# Mutating a minibinder against a bacterial molybdenum cofactor carrier

The starting design is a 65-residue minibinder that rests its sheet and adjoining loops against a bacterial molybdenum cofactor carrier.

Target sequence: MKIISGGQTGVDRAALDMAMECGMTYGGYIPQGRKAEDGRLSEKYNNLIELNETDYKIRTELNVVESDATLILYAGLLFGGTLLTKDFAIKNNKPYLCINLRKEKPNPTKQIKKWLEIVQPETLNIAGPRESSHIGIYEKSKALLREVFKLMFEH

Starting design: QEEIIELLKSYGFIYFEEDEDDFYDVYLDDGSKLYFFRPDEDVSIPASMAKEIKINKKKYYLVKL

Binder D42 and S44 pair backbone to backbone with the target strand Y96–C98. Binder F23, Y35, F37 and V63 cover the target helix bearing K110, K114 and I118, while nearby acidic side chains meet its lysines. Computation, not experiment, supplies every structure here and every verdict on whether binding grows, weakens or holds. Each mutant is built on the working design, the best so far, and compared with it.

1. Binder F23 lies against target P106, K110, Q111 and K114, and binder S44 pairs with target Y96. What do F23Y and S44A do together? They are predicted to be harmful and are dropped. The mutant has no reliable pose, so the effects of adding one hydroxyl and removing another cannot be separated.

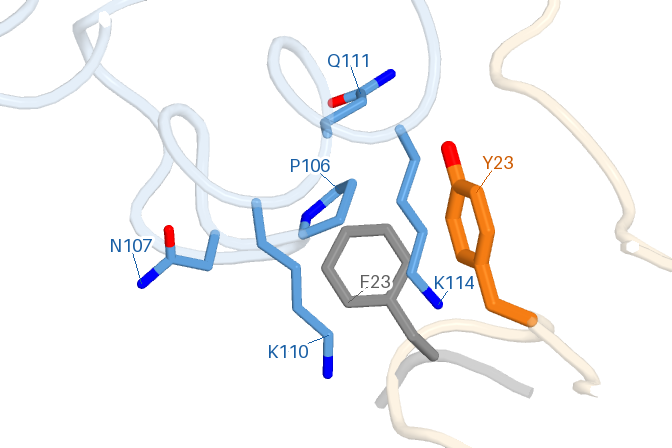
F23Y near target P106, K110, Q111 and K114, with the old side chain gray, the new one orange and target residues blue. Each close-up shows one of several predicted models, with close polar atoms joined by dashes; some don't hold up in repeat predictions, and the text doesn't count them.

2. What if S44T alone adds a methyl group to the serine beside target Y96? This is predicted to destabilize the complex, and the starting design stays. Threonine can make the same backbone hydrogen bond as serine, and with no dependable model of the mutant, the cause remains unclear.

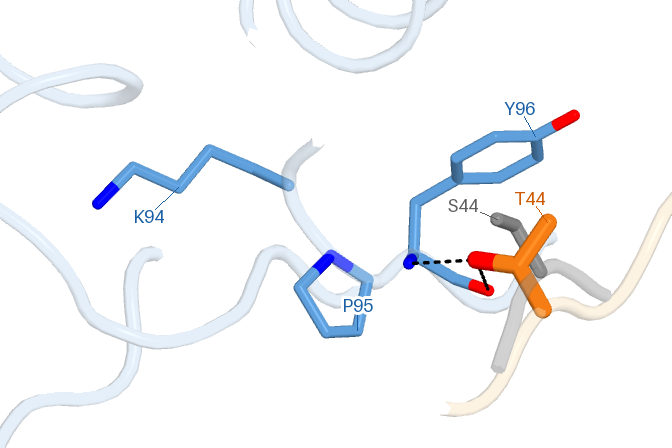
S44T beside target K94, P95 and Y96.

3. Binder P39 sits in a loop and makes no lasting contact with the target. Does P39A matter? It is predicted to be helpful and enters the working design. Alanine makes no lasting contact either, and binder D42 loses its salt bridge to target K86. The contacts do not explain the gain, though removing proline's ring may let the loop settle more easily.

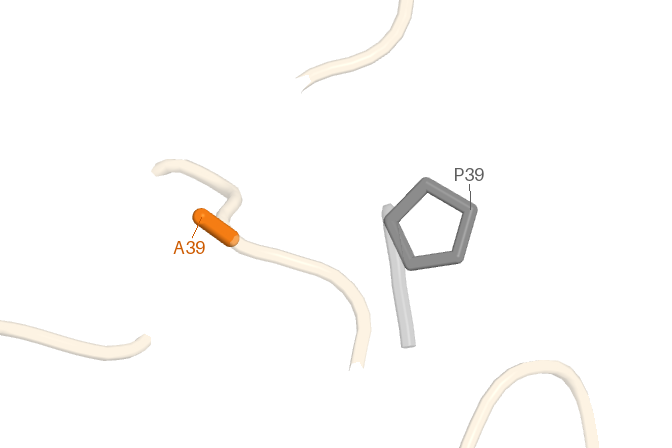
P39A with the two binders superimposed and no target residue near enough to draw.

4. Binder Y35 rests on target K114 and I118 and hydrogen-bonds to E117, while binder D42 pairs with target C98. How does Y35L with D42T fare? The pair is predicted to be damaging and is set aside. No trustworthy pose emerges. Leucine lacks tyrosine's broad ring and hydroxyl, a plausible cost, although this mutant does not isolate it.

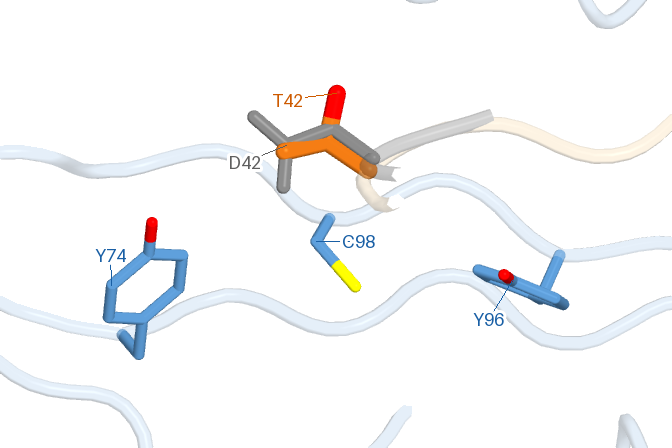
D42T near target Y74, Y96 and C98.

5. Suppose Y35L comes with D42S and S44T, altering the same helix contact along with the partners of target C98 and Y96. What follows? The combination is predicted to destabilize the complex severely and is discarded. The binder cannot be placed with confidence, perhaps because its holds on the helix and the strand are disturbed at once.

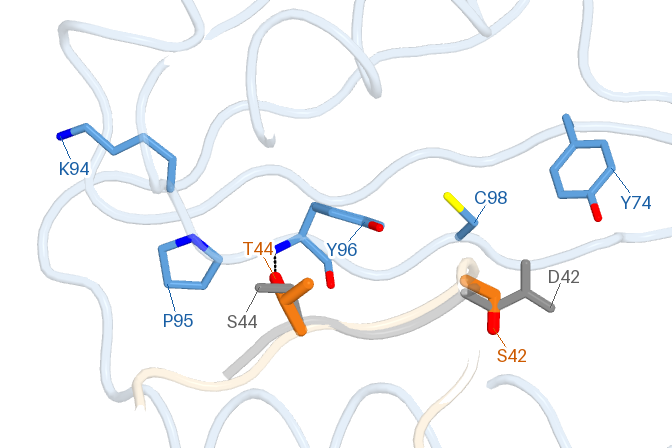
S44T and D42S along target P95, Y96 and C98.

6. With A39 in the loop, binder S44 still pairs with target Y96. How does S44T alone behave in this setting? It is again predicted to be harmful, so serine stays. There is no reliable pose to interpret, but P39A is evidently not enough to make threonine favorable.

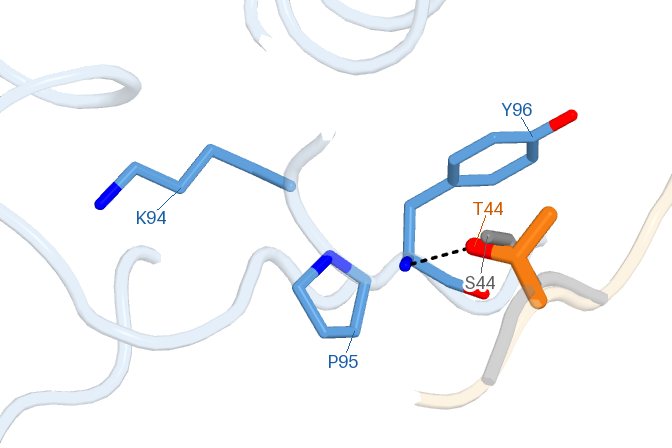
S44T next to target K94, P95 and Y96.

7. Binder D42 and S44 lie along target C98 and Y96, and binder V63 touches target I118. What comes of D42S, S44T and V63A? They are predicted to be damaging and are not kept. The backbone pairing survives, T44 adds hydrogen bonds to target Y96 and W115, and A63 still reaches I118. S42, however, no longer nestles against C98. Lost packing may contribute, and extra hydrogen bonds clearly do not guarantee a gain.

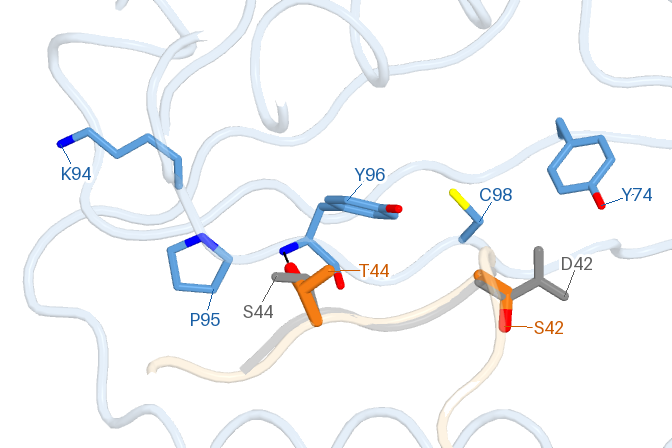
S44T and D42S with target Y74, Y96 and C98.

8. Binder D21 now has no persistent target contact, while binder M49 leans on target V119. What is the effect of D21N and M49K in these loops? They are predicted to stabilize the complex, and both are carried forward. N21 hydrogen-bonds to the backbone of target N107, and K49 only grazes target I118 and Q120. The backbone of binder S44 gains a bond to target W115, while binder D19 loses its salt bridge to target K110. Unlike aspartate, asparagine has a side chain that can donate a hydrogen bond, which may suit this target loop, though either mutation could be responsible.

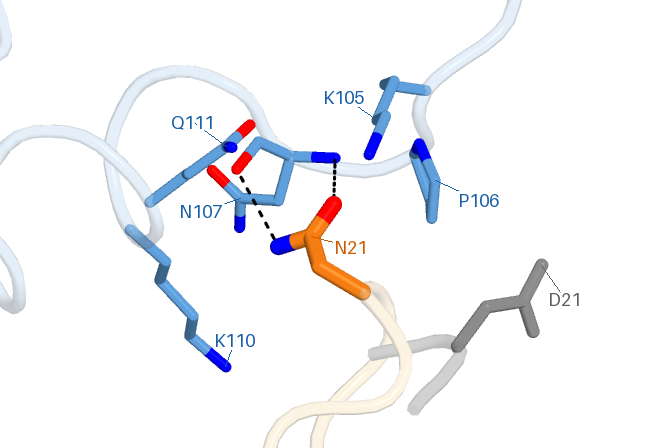
D21N near target K105, P106 and N107, with the two binders superimposed.

9. Binder D22 has no regular partner, E41 bonds to target K86 and Y96, and S44 contacts target P95, Y96 and W115. How do D22G, E41D and S44T turn out? The set is predicted to be advantageous and joins the working design. D41 keeps the backbone bonds but gives up a salt bridge to K86, and T44 adds a bond to the backbone of Y96. Binder E20 now presses against target K110, and binder N21 against target K105 and N107. Glycine may let that neighboring loop fit more closely, and threonine's value seems to depend on its surroundings.

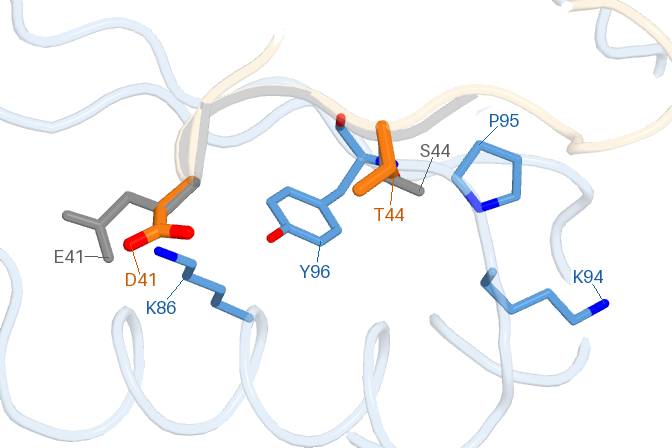
S44T and E41D beside target K86, P95 and Y96.

10. Binder I45 reaches from its loop to target I118 and V119. What happens when I45V trims it by one carbon? The mutation is predicted to be helpful and is retained. V45 touches I118 but not V119, and binder L65 now meets I118 too. The smaller side chain may allow neighboring nonpolar groups to close around the helix.

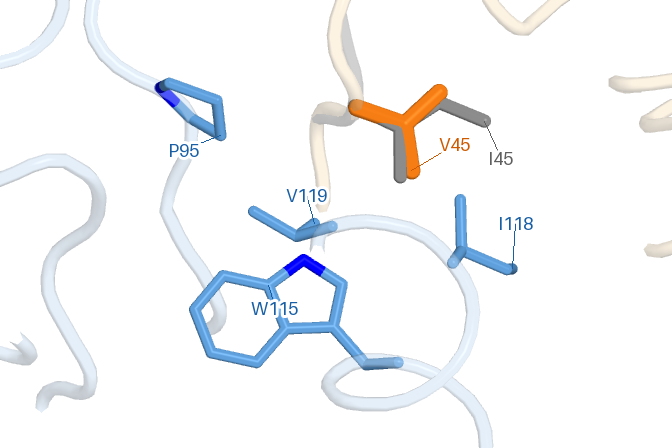
I45V among target P95, W115, I118 and V119.

11. Binder E20 touches target P106, hydrogen-bonds to N107 and forms a salt bridge with K110. Binder P46 rests on target P95 and V119, and binder L65 on target I118. What do E20Q, P46A and L65R bring? They are predicted to be very harmful and are rejected. No credible pose is found. Neutralizing the acid, removing the proline ring and putting a charge beside I118 could each contribute.

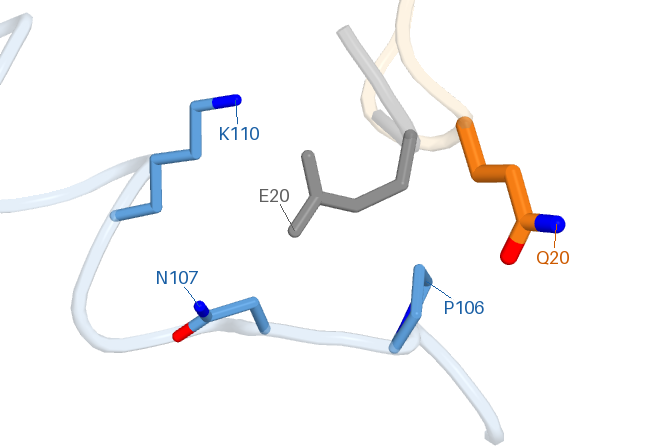
E20Q near target P106, N107 and K110.

12. Binder F36 lies between Y35 and F37 but has no consistent target contact in the working design. Does F36L change anything? It is predicted to be harmless but offers no clear gain, so F36 stays. Leucine makes no consistent contact either. Side chains alternate sides along a strand, so this one probably points away from the target.

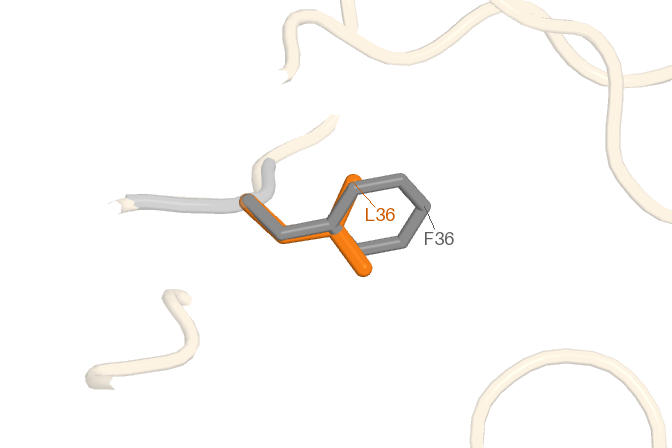
F36L, with no target residue close enough to show.

13. Binder Q1 and R38 make no sustained target contact, while binder D42 pairs with target C98 and lies against it. What is the result of Q1M, R38L and D42T? Together they are predicted to stabilize the complex, and all are adopted. T42 retains only the backbone bond. Threonine's preference for extended backbones may suit this pairing, but the contacts show no gain, and the other mutations may matter too.

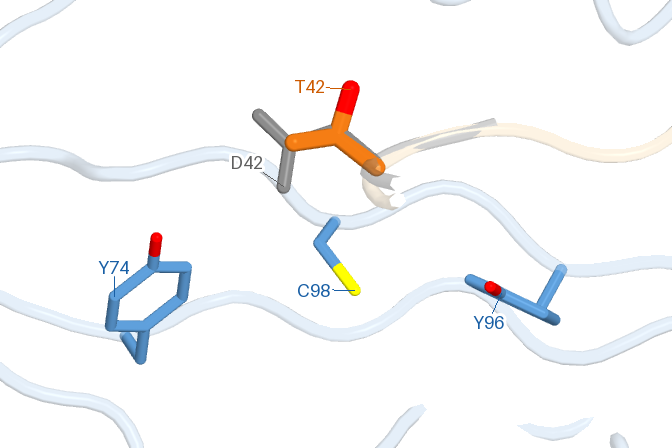
D42T beside target Y74, Y96 and C98.

14. Binder F23 now touches only target K114, and binder K54 has no steady partner on the target. How do the strand mutations F23I and K54L fare? They are predicted to be tolerated, with little difference either way, and the working design is unchanged. I23 still meets K114 and L54 remains unengaged, suggesting that this contact needs no aromatic ring.

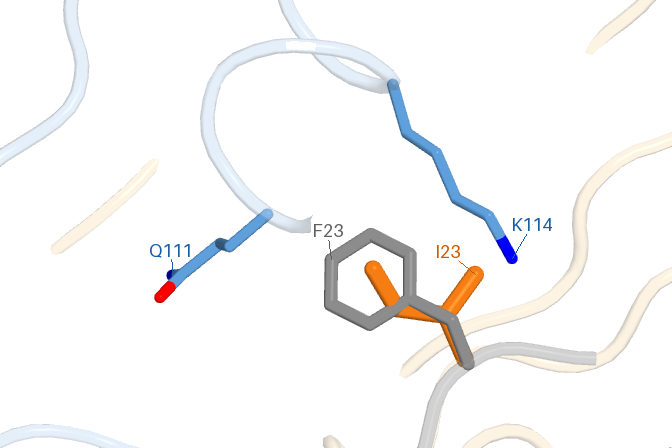
F23I near target Q111 and K114.

15. Binder E20 engages target P106, N107 and K110, while binder F23 and V43 touch target K114 and L97, respectively. What about E20K, F23N and V43E? This mutant is predicted to be highly damaging and is abandoned. Its pose is uncertain, but chemistry suggests possible causes: K20 could repel K110, N23 offers less nonpolar surface, and E43 puts a charge against a leucine.

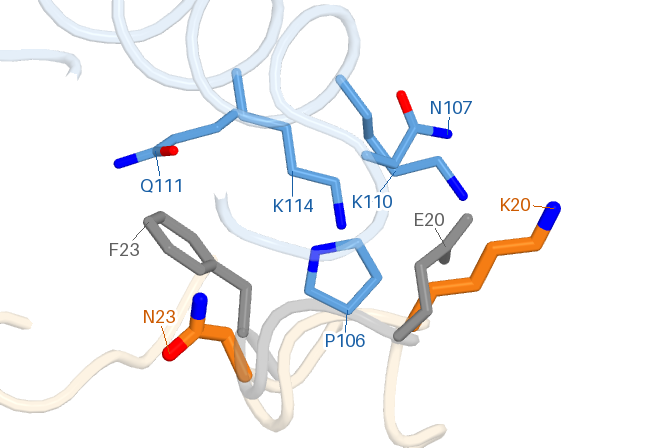
E20K and F23N near target N107, K110 and K114, with the two binders superimposed.

16. Binder F37 extends from the sheet onto target I118. What does F37M do by itself? It is predicted to destabilize the complex greatly, so phenylalanine remains. Methionine still reaches I118, although binder K49 loses its packing there. A flexible chain probably cannot replace the broad, rigid ring, which may also support its neighbors.

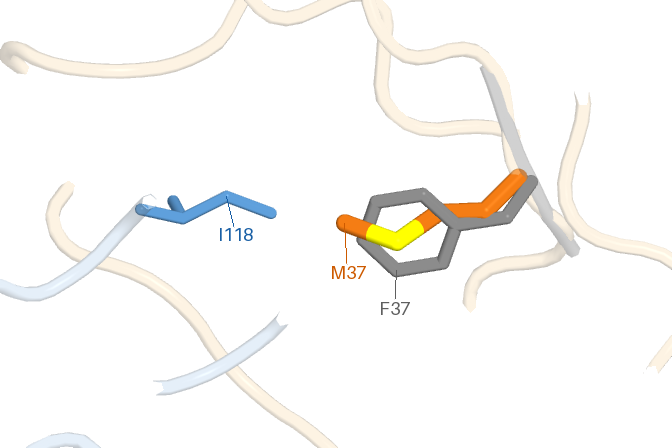
F37M beside target I118.

17. Binder E20 bonds to target N107 and K110, T44 to target Y96 and W115, and V63 touches target I118. Where do E20R, T44R and V63I lead? They are predicted to be strongly harmful, and none is kept. R20 touches target P106 and Q111 without glutamate's bonds, R44 keeps the backbone pairing but loses threonine's extra bond, and I63 still meets I118. Binder N21 lets go of target K105 and N107, while binder D19 regains K110. Charge reversal may displace this loop, though it is not tested alone.

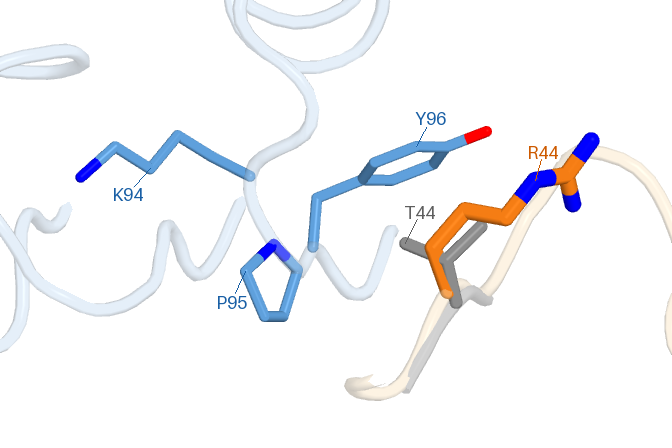
T44R alongside target K94, P95 and Y96.

18. Binder N21 contacts target K105 and N107, while binder T42 and T44 pair with target C98 and Y96. What if N21D, T42D and T44S restore the starting residues? The reversal is predicted to be very damaging and is not adopted. The backbone pairing persists and binder D19 regains target K110, but D21 disengages and S44 lacks the extra bond to Y96. Binder E20 also loses its bond to N107, and binder K49 its packing against target I118. The replaced residues seem to help organize contacts beyond their own.

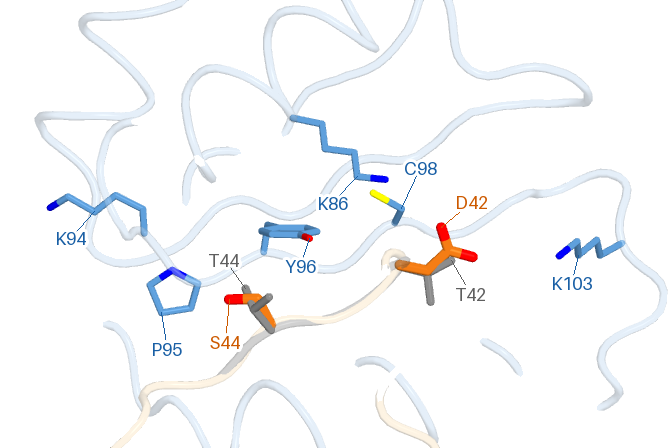
T44S and T42D along target P95, Y96 and C98.

19. Binder F23 rests against target K114, and binder V63 against target I118. What happens when F23I and V63A shrink both? The pair is predicted to be advantageous and is kept. Both contacts persist, binder L65 gains contact with target E117, and binder K49 loses a hydrogen bond to the backbone of I118. Smaller side chains may let the sheet sit more comfortably on the helix, although neither mutation is tested alone.

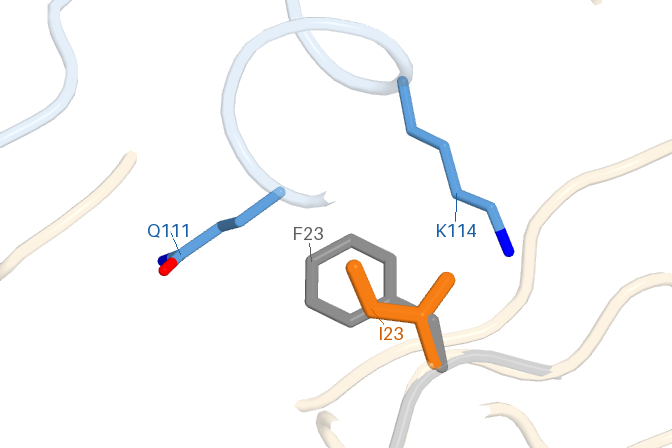
F23I beside target Q111 and K114.

Mutant 19 is the best design overall, with a confidently modelled interface and predicted binding far better than at the start. It carries Q1M, D21N, D22G, F23I, R38L, P39A, E41D, D42T, S44T, I45V, M49K and V63A.

Final design: MEEIIELLKSYGFIYFEEDENGIYDVYLDDGSKLYFFLADDTVTVPASKAKEIKINKKKYYLAKL

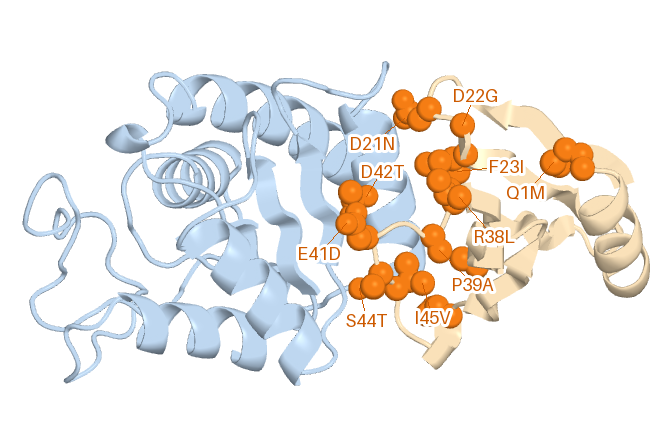
The final complex, with the target pale blue, the binder pale orange and side chains that differ from the start as orange spheres.

The predictions favor a binder that surrounds target I118 with nonpolar surface. The clearest case is for an aromatic ring at binder position 37. Binder Y35, which also bonds to target E117, and the nonpolar P46 and L65 appear worth keeping, though they are changed only in combinations. More bulk is not always preferred: valine outperforms isoleucine at binder position 45, and I23 with A63 works well.

Along target Y96–C98, the predictions favor backbone pairing through binder positions 42 and 44, with nonpolar V43 against target L97. Threonine suits both pairing positions in the final setting, although S44T alone is unfavorable in earlier ones. Near target K105–K110, they favor an acid at binder position 20 for K110 and a neutral amide at 21 for the backbone of N107.

The changes to avoid, according to these predictions, are methionine at binder position 37 and, on the weaker evidence of combined mutations, leucine at 35, loss or reversal of the charge at 20, and charged side chains at 43, 44 or 65.